Designing an antibody Fv against a CENP-V/GFA domain

The target is a CENP-V/GFA domain-containing protein from Rhodobacterales, possibly just one domain of it.

Target sequence: MSVARGHCLCGAVTVQVTDLPDELSACHCALCTRWGGGVQMGIEVPLSALTVAGPVKRHRSSELADRAWCDTCGSSLFLAGHGEDVVWLSPGLFENAGGAELVSVVYADRHPDGFWLEGARVERVSQQDYEADNPHLNEEC

Starting Fv: VH: QVQLVQSGAEVKKPGASVKVSCKAFGYTYRDYYYHWVRQAPGQGLEWVGWIKFSNGRINYAQKFQGRVTMTRDTSISTAYMELSRLRSDDTAVYYCARSPQFIQMLIIWGQGTMVTVSS VL: DIQMTQSPSSVSASVGDRVTIACRASESVEFLLNWYQQRPGKAPQLLIYAASTRLSGVPSRFSGSGSGTDFTLTINSLQPEDFATYYCQQDLDGKLTFGGGTKLEIK

Here is the predicted structure of the unmutated complex.
């Protein structure tokens, strides 16, 4: 059992995670692109393993999820699904993204024309394929 | 479209165990939750628990904690529920169902598996 | 565990009637309330999620409302295919609880 420690840009928000997962994912849907500055990445972390301290502000970005940031500096902290016992924590809160490997990109065909994400073992899922399994979603996520 | 097909009906004696399977056919992305929901004859729906297919994380209803085990085999797109120390009041149809991330809403359902526990 | 109480447990109605089914949670579930329809001998089918959002393909005569602890499902102008059992379900923090169900019967 190990504890990973991270913080926002200004240091006012700190996070601690017991046994930080070593995989991360990315999303290029419209909401994630707008919120995250081209992409939103996350490490899926159980609420039971997570401690957050400091000035956190939240926004209900859809009927499905909230997005949170540091109220002082604006650093992205996490995405929280309303029916989840986890959050998707911003990997940049940790040095070296906590050592996590990119394993999944959803809405992969929606990346901006000028760039794309690469990794050693990335599963890429198009908008069409993802929404076939998630009929409640649309391109805005 | 995705279809969930469950294993066939089971008849068991009190004290035994039962293992029900749920195989997904069609395109399947790794980050879904497979739920088990049971319905005793003439009764309502009762949530048993879920397993997240990609990483095997589980969440069981308190009533079943210690008697239920949920597993999955990613190579054959199959989820399993095993219920031990069966009692007559475990007689029910056991459904598997799938939900997406973010909200636990059961969009795709299997056909159900009748489990009968009788002495 | 969060307990969900549905009322009434059954209701008789005629084609064309308006029916309202209530669901009450023992503590706030915010907007995390889903509604299902189950026809005899069939698996349940999702109708409404997040209290009020209809799943694609669900007729507009079905509507959901409420937040916190008190929720309703309303069916305007009942059709013959609507005679079924209806369940509410909460999913706060990833644990699920169903209501006891409301059986809608033809009068």
């Amino acid at each position: 059992m190990s504890v990973a420690r991270g913080h926002c840009l200004c240091g006012a928000v700190t996070v601690q995670v017991t046994d930080l997962p070593d995989e991360l994912s990315a999303c290029h849907c419209a909401l994630c692109t707008r919120w995250g500055g081209g992409v939103q990445m996350g490490i899926e972390v159980p609420l039971s393993a997570l401690t957050v301290a400091g000035p956190v502000k939240r926004h209900r970005s859809s009927e499905l999820a909230d997005r949170a940031w540091c109220d002082t500096c604006g650093s992205s902290l996490f995405l929280a699904g309303h029916g989840e016992d986890v959050v998707w924590l911003s990997p940049g809160l940790f040095e070296n993204a906590g050592g996590a490997e990119l394993v999944s990109v959803v809405y992969a065909d929606r990346h901006p024309d000028g760039f794309w994400l690469e990794g050693a073992r990335v599963e890429r899922v198009s908008q069409q394929d993802y929404e076939a399994d998630n009929p409640h979603l649309n391109e805005e996520c | 479209q995705v279809q969930l097909v469950q294993s066939g009906a089971e008849v068991k004696k009190p004290g035994a165990s039962v293992k029900v399977s749920c195989k997904a056919f069609g395109y399947t992305y790794r980050d879904y939750y497979y739920h088990w929901v049971r319905q005793a004859p003439g009764q309502g729906l009762e949530w048993v628990g879920w397993i997240k297919f990609s990483n095997g994380r589980i969440n069981y209803a308190q009533k079943f904690q210690g008697r239920v085990t949920m597993t999955r085999d990613t190579s054959i797109s199959t989820a399993y529920m095993e219920l031990s120390r069966l009692r007559s009041d475990d007689t029910a149809v056991y459904y598997c169902a799938r939900s997406p991330q973010f909200i636990q809403m059961l969009i795709i359902w299997g056909q159900g598996t009748m489990v009968t526990v009788s002495s | 565990d969060i307990q969900m109480t549905q009322s009434p447990s059954s209701v008789s109605a005629s084609v064309g009637d308006r029916v309202t089914i209530a669901c009450r949670a023992s503590e706030s579930v915010e907007f995390l309330l889903n509604w299902y329809q189950q026809r005899p001998g069939k698996a349940p089918q999702l109708l409404i999620y997040a209290a009020s959002t209809r799943l694609s393909g669900v007729p507009s005569r079905f509507s959901g409302s409420g937040s916190g602890t008190d929720f309703t499902l309303t069916i305007n102008s009942l059709q013959p295919e609507d005679f079924a059992t209806y369940y509410c379900q909460q999913d706060l923090d990833g644990k699920l609880t169903f209501g006891g169900g409301t059986k809608l019967e033809i009068k």

The target's site combines nonpolar residues (Leu64, Leu79, Trp88), an acidic loop running from His82 to Asp85, and a helix and loop spanning Asp129 to Leu137. Numbering is sequential along each chain and follows no antibody scheme. All structures and outcomes here are computed, not measured. Each mutant is built from, and compared with, the parent sequence, meaning the best design so far.

1. What happens with glycine in place of heavy-chain Phe102 and glutamine in place of light-chain Phe31? Result: the mutant ranks far lower. Phe102 rests against target Leu79, Gly81 and Trp88, while its backbone hydrogen-bonds to Gly83 and Glu84. Phe31 has no consistent partner. Losing the ring at 102 is the likelier cause, but the swaps come together and the mutant cannot be reliably placed on the target.

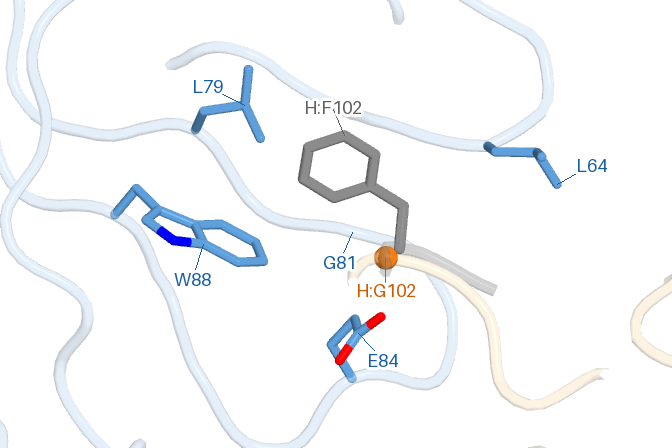
Glycine in place of heavy-chain Phe102, with the old side chain gray, the new residue orange and target residues, including Leu79 and Trp88, blue. Here and below, any dashes link polar atoms that lie close in one sampled model; a bond that most other predictions lack is treated as absent in the text.

2. What about asparagine in place of heavy-chain Tyr32 and histidine in place of heavy-chain Phe102? Result: predicted affinity decreases. Tyr32 lies against target Asp133 and hydrogen-bonds to Asn134, whereas asparagine bonds only to Asp133. The smaller, more polar histidine ring keeps target Trp88 but gives up Leu79, Gly81 and the backbone bonds. Either swap could contribute.

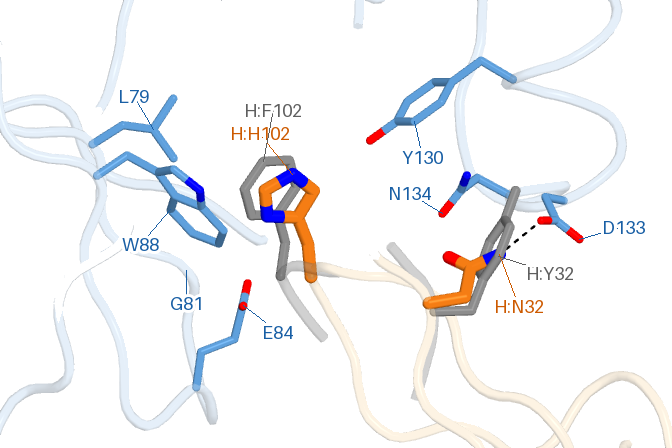
Asparagine and histidine in place of heavy-chain Tyr32 and Phe102, with target Trp88, Asp133 and Asn134.

3. How does tryptophan fare in place of heavy-chain Gln101? Result: it is predicted to weaken binding greatly. Gln101, in CDR-H3, touches target Trp88, and the mutant yields no dependable model of the complex. A bulky, rigid ring may not fit where the slender polar side chain does.

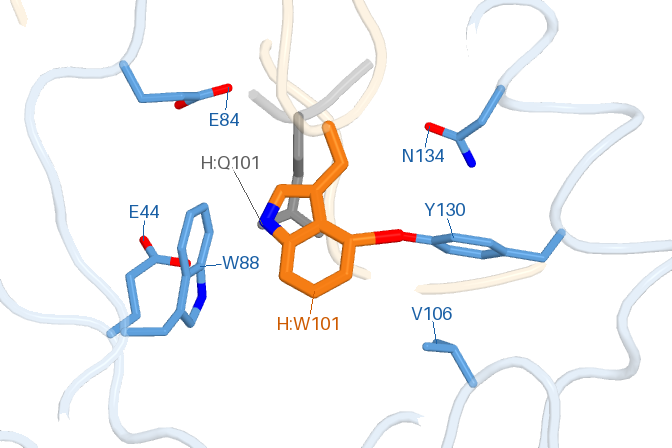
Tryptophan in place of heavy-chain Gln101, with target Trp88, Tyr130 and Asn134.

4. What does proline do in place of heavy-chain Phe102? Result: predicted affinity decreases sharply. No trustworthy binding arrangement emerges. Proline lacks both the aromatic ring and a backbone NH, and it constrains the loop, so it could disrupt the fit against target Trp88 and the backbone pairing with Gly83 alike.

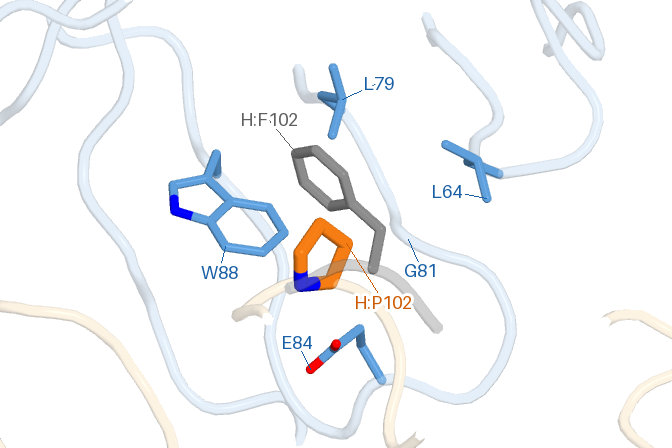
Proline in place of heavy-chain Phe102, with target Leu79, Glu84 and Trp88.

5. What follows from methionine in place of heavy-chain Gln104 and histidine in place of light-chain Phe31? Result: this mutant ranks far higher, and both swaps enter the parent sequence. Unlike phenylalanine, histidine has ring nitrogens, and it hydrogen-bonds to the backbone of target Glu63 while leaning on His82. Position 104 only grazes the target before and after. Heavy-chain Phe102 also gains target Ala65 and Leu137, and heavy-chain Gln101 gains a backbone bond to Asn134, although light-chain Glu30 loses its salt bridge to target Arg60. This comparison alone cannot divide the credit.

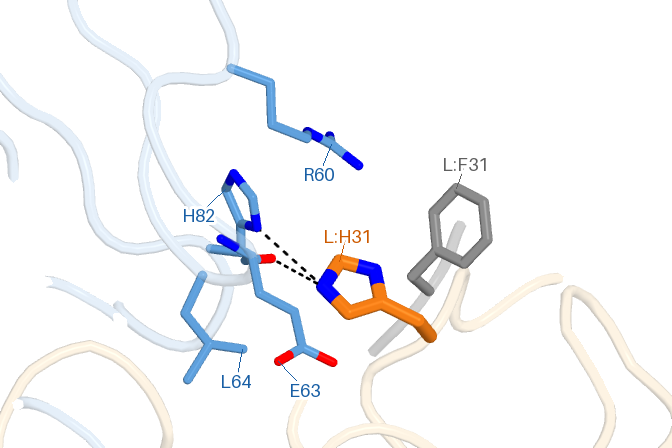
Histidine in place of light-chain Phe31, with target Glu63 and His82.

6. What if isoleucine stands in place of heavy-chain Phe102? Result: the swap is predicted to weaken binding greatly. The mutant has no reliable modelled position. Isoleucine is also hydrophobic, so the surface around target Leu79, Gly81 and Trp88 seems to select for shape too, preferring a flat ring to a branched chain.

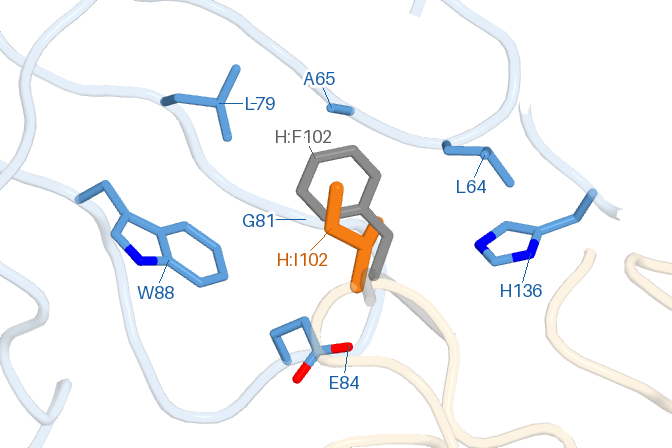
Isoleucine in place of heavy-chain Phe102, with target Ala65, Leu79 and Trp88.

7. And isoleucine in place of heavy-chain Phe102 together with glycine in place of heavy-chain Ile103? Result: the pair ranks lower. Ile102 reaches target Leu64, Leu79 and Trp88, but loses the backbone bonds. Position 103 trades contact with target Leu64 and His136 for a backbone bond to Glu84. Glycine's flexibility may help the loop accommodate isoleucine, without making up for the ring.

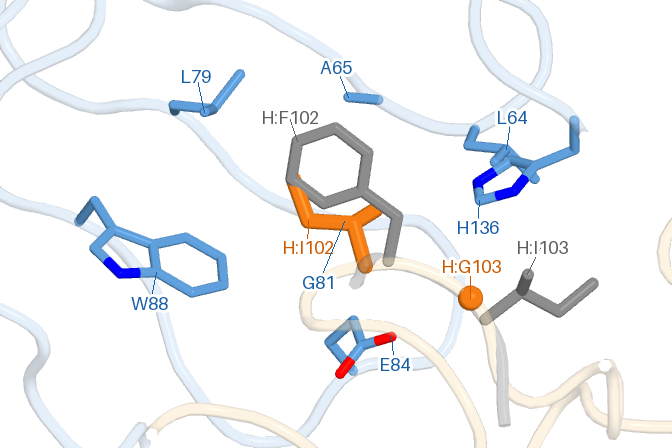
Isoleucine and glycine in place of heavy-chain Phe102 and Ile103, with target Leu64, Glu84 and Trp88.

8. What comes of glutamine in place of heavy-chain Tyr32 and isoleucine in place of heavy-chain Arg57? Result: predicted affinity decreases steeply. In the parent sequence, Tyr32 engages target Asp133 and Asn134, while Arg57 lies along Pro46 and forms a salt bridge with Asp85. The swaps remove a ring and a complementary charge, but the mutant's placement is uncertain and their effects cannot be separated.

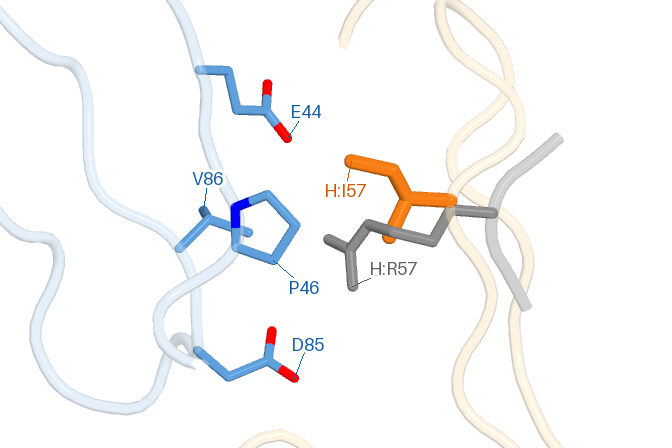
Isoleucine in place of heavy-chain Arg57, with target Pro46 and Asp85.

9. How does threonine do in place of light-chain Leu32? Result: it ranks lower. Leucine covers target His82 and Gly83, whereas the shorter, polar threonine reaches only His82. Heavy-chain Phe102 also loses target Ala65. A new backbone bond from light-chain Gly94 to target Gly83 apparently does not repay the lost packing.

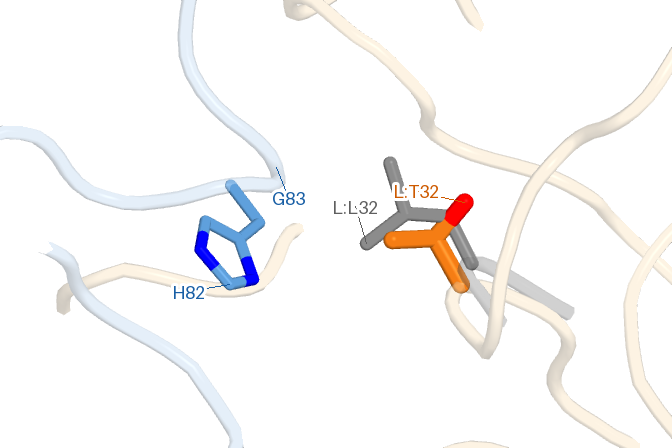
Threonine in place of light-chain Leu32, with target His82 and Gly83.

10. What is the effect of proline in place of light-chain Gly94? Result: the mutant ranks far lower. This CDR-L3 glycine merely brushes target Gly83. Proline meets target Asp85, but heavy-chain Gln101 loses its hydrogen bonds to Tyr130 and Asn134. A stiffer loop may shift how the whole Fv sits.

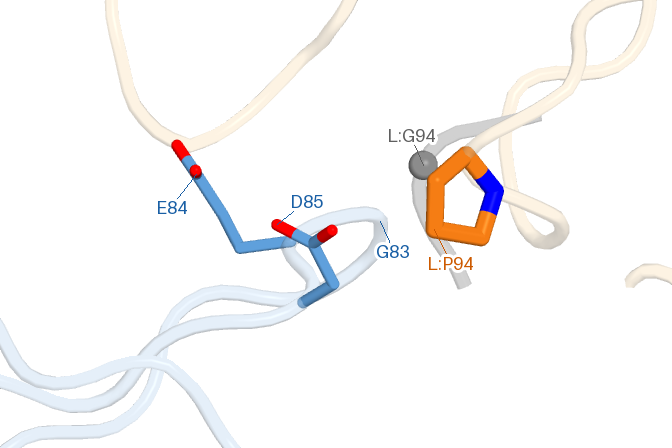
Proline in place of light-chain Gly94, with target Gly83, Glu84 and Asp85.

11. What about histidine in place of heavy-chain Ser54? Result: predicted affinity increases, and the swap joins the parent sequence. This CDR-H2 serine has no lasting contact, and histidine only just reaches target Glu23 and Glu44. A larger polar side chain might suit that acidic edge, but such faint contacts do not explain the gain.

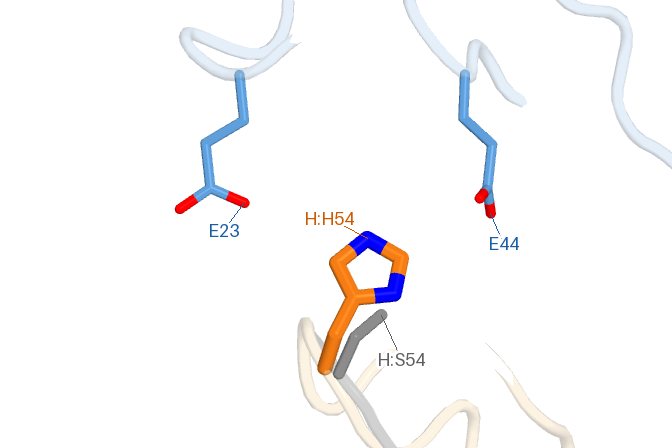
Histidine in place of heavy-chain Ser54, with target Glu23 and Glu44.

12. In this parent sequence, how does isoleucine fare in place of heavy-chain Phe102? Result: it ranks far lower. Isoleucine keeps the backbone bonds to target Gly83 and Glu84 and touches Leu64, Gly81 and His136, but it loses Ala65, Leu79, Trp88 and Leu137. This suggests that backbone pairing cannot substitute for the ring's reach.

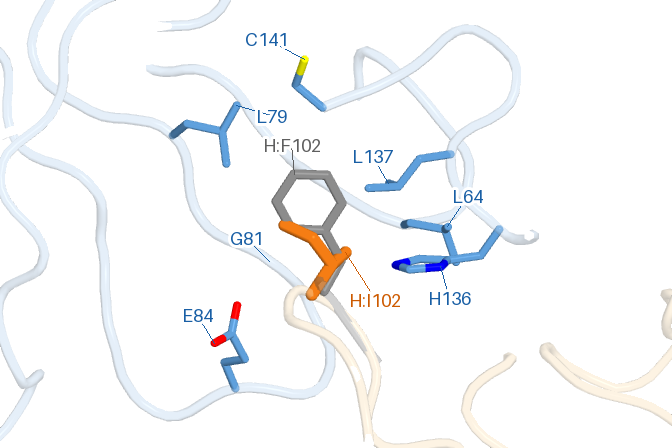
Isoleucine in place of heavy-chain Phe102, with target Leu64, Gly81 and His136.

13. What happens with phenylalanine back in place of light-chain His31? Result: the reversal is predicted to weaken binding. His31 hydrogen-bonds to target His82 and the Glu63 backbone, whereas phenylalanine cannot and only skims Arg60. Because heavy-chain Met104 stays, this mutant isolates a benefit from histidine, probably through those polar contacts.

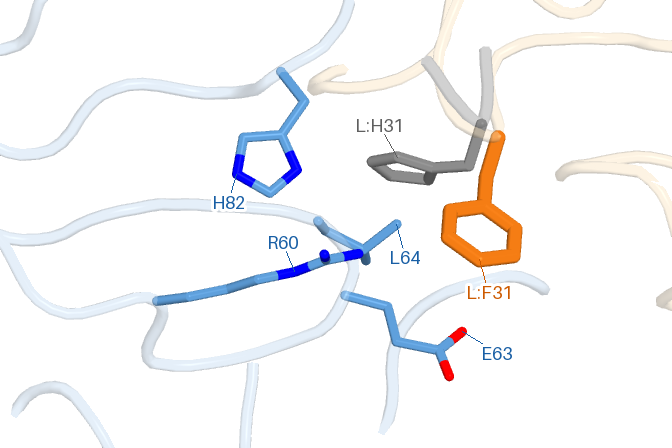
Phenylalanine in place of light-chain His31, with target Arg60, Glu63 and His82.

14. What if isoleucine in place of heavy-chain Phe102 accompanies phenylalanine in place of light-chain His31? Result: predicted affinity decreases greatly. Both new side chains settle against target Leu64. Position 102 loses target Leu79, Trp88 and the Gly83 pairing, among other contacts, and position 31 loses its hydrogen bonds. Nonpolar contact with Leu64 appears a poor exchange.

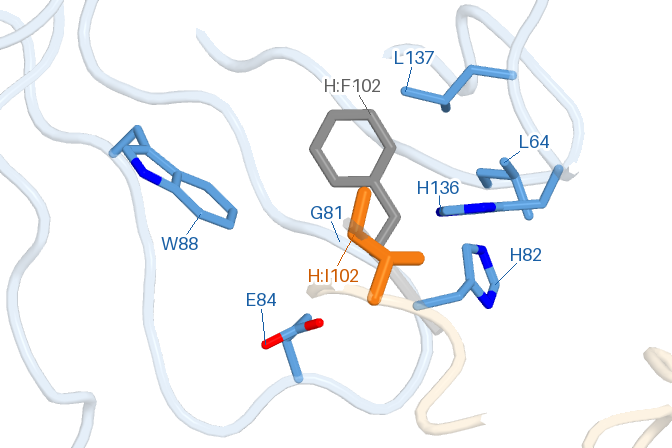
Isoleucine in place of heavy-chain Phe102, with target Leu64, Glu84 and Trp88.

15. What does arginine do in place of light-chain Leu32? Result: the mutant ranks lower. Arginine hydrogen-bonds to the backbone of target His82 but gives up leucine's close fit with His82 and Gly83. Heavy-chain Tyr32, Pro100 and Gln101 also lose contacts with target Asn134. Taken with threonine, this suggests that the position favors a medium-sized nonpolar side chain.

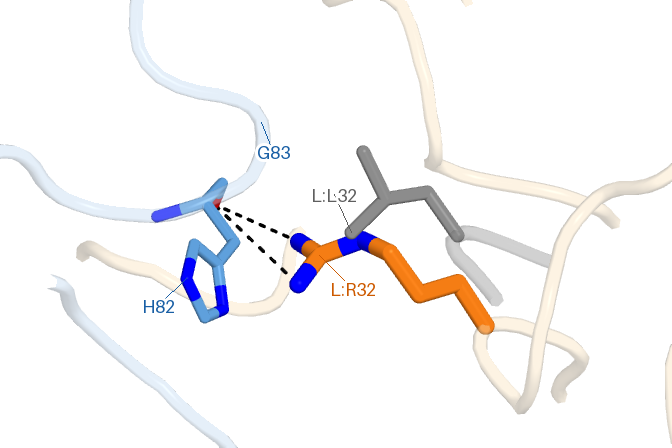
Arginine in place of light-chain Leu32, with target His82 and Gly83.

16. How about aspartate in place of light-chain Glu30? Result: predicted affinity is essentially unchanged, and the parent sequence keeps glutamate. Glu30 has no stable partner here, while aspartate forms a salt bridge with target Arg60. The cost of stripping water from the charges may offset their attraction.

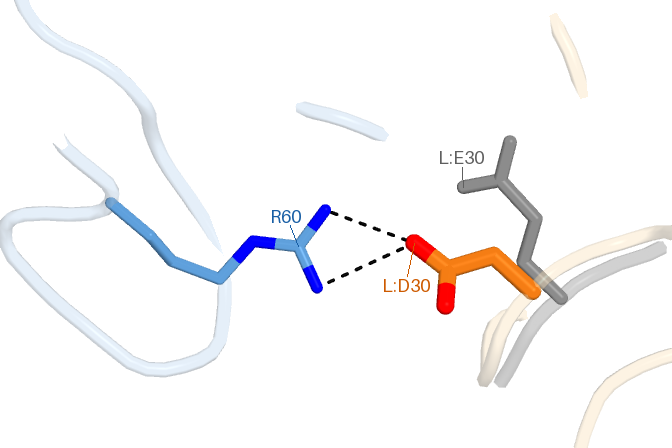
Aspartate in place of light-chain Glu30, with target Arg60.

The best design carries heavy-chain His54 and Met104 and light-chain His31. It ranks far higher than the start, and its interface is predicted with confidence.

Final Fv: VH: QVQLVQSGAEVKKPGASVKVSCKAFGYTYRDYYYHWVRQAPGQGLEWVGWIKFHNGRINYAQKFQGRVTMTRDTSISTAYMELSRLRSDDTAVYYCARSPQFIMMLIIWGQGTMVTVSS VL: DIQMTQSPSSVSASVGDRVTIACRASESVEHLLNWYQQRPGKAPQLLIYAASTRLSGVPSRFSGSGSGTDFTLTINSLQPEDFATYYCQQDLDGKLTFGGGTKLEIK

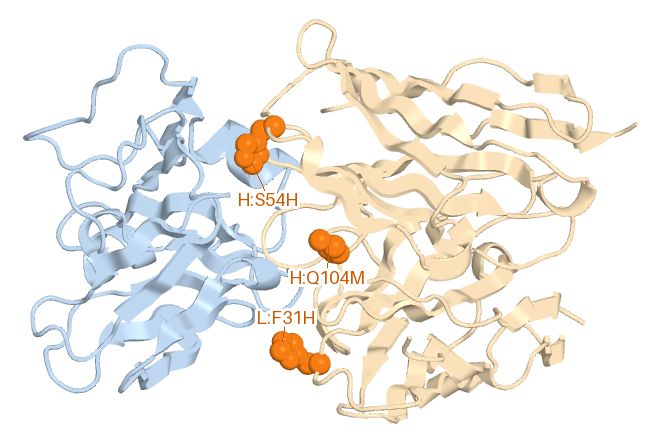
The final complex, with the target pale blue, the binder pale orange and side chains that differ from the start as orange spheres.

What does this target want from a binder? The predictions favor phenylalanine at heavy-chain 102, its flat nonpolar ring against target Leu79, Gly81 and Trp88 and its backbone paired with Gly83. Beside target His82, they favor a hydrogen-bonding histidine at light-chain 31 and a nonpolar leucine at light-chain 32. Heavy-chain His54 helps for unclear reasons, and heavy-chain Met104 is never tested alone.

The favored models also keep heavy-chain Tyr32 and Gln101 against target Asn134, and match target Glu23, Glu44, Asp85 and Asp133 with positively charged heavy-chain Arg30, Lys52, Arg57 and Arg98, though no mutant isolates those salt bridges. The predictions argue against replacing heavy-chain Phe102, placing tryptophan at heavy-chain 101, putting threonine or arginine at light-chain 32, or stiffening light-chain 94 with proline.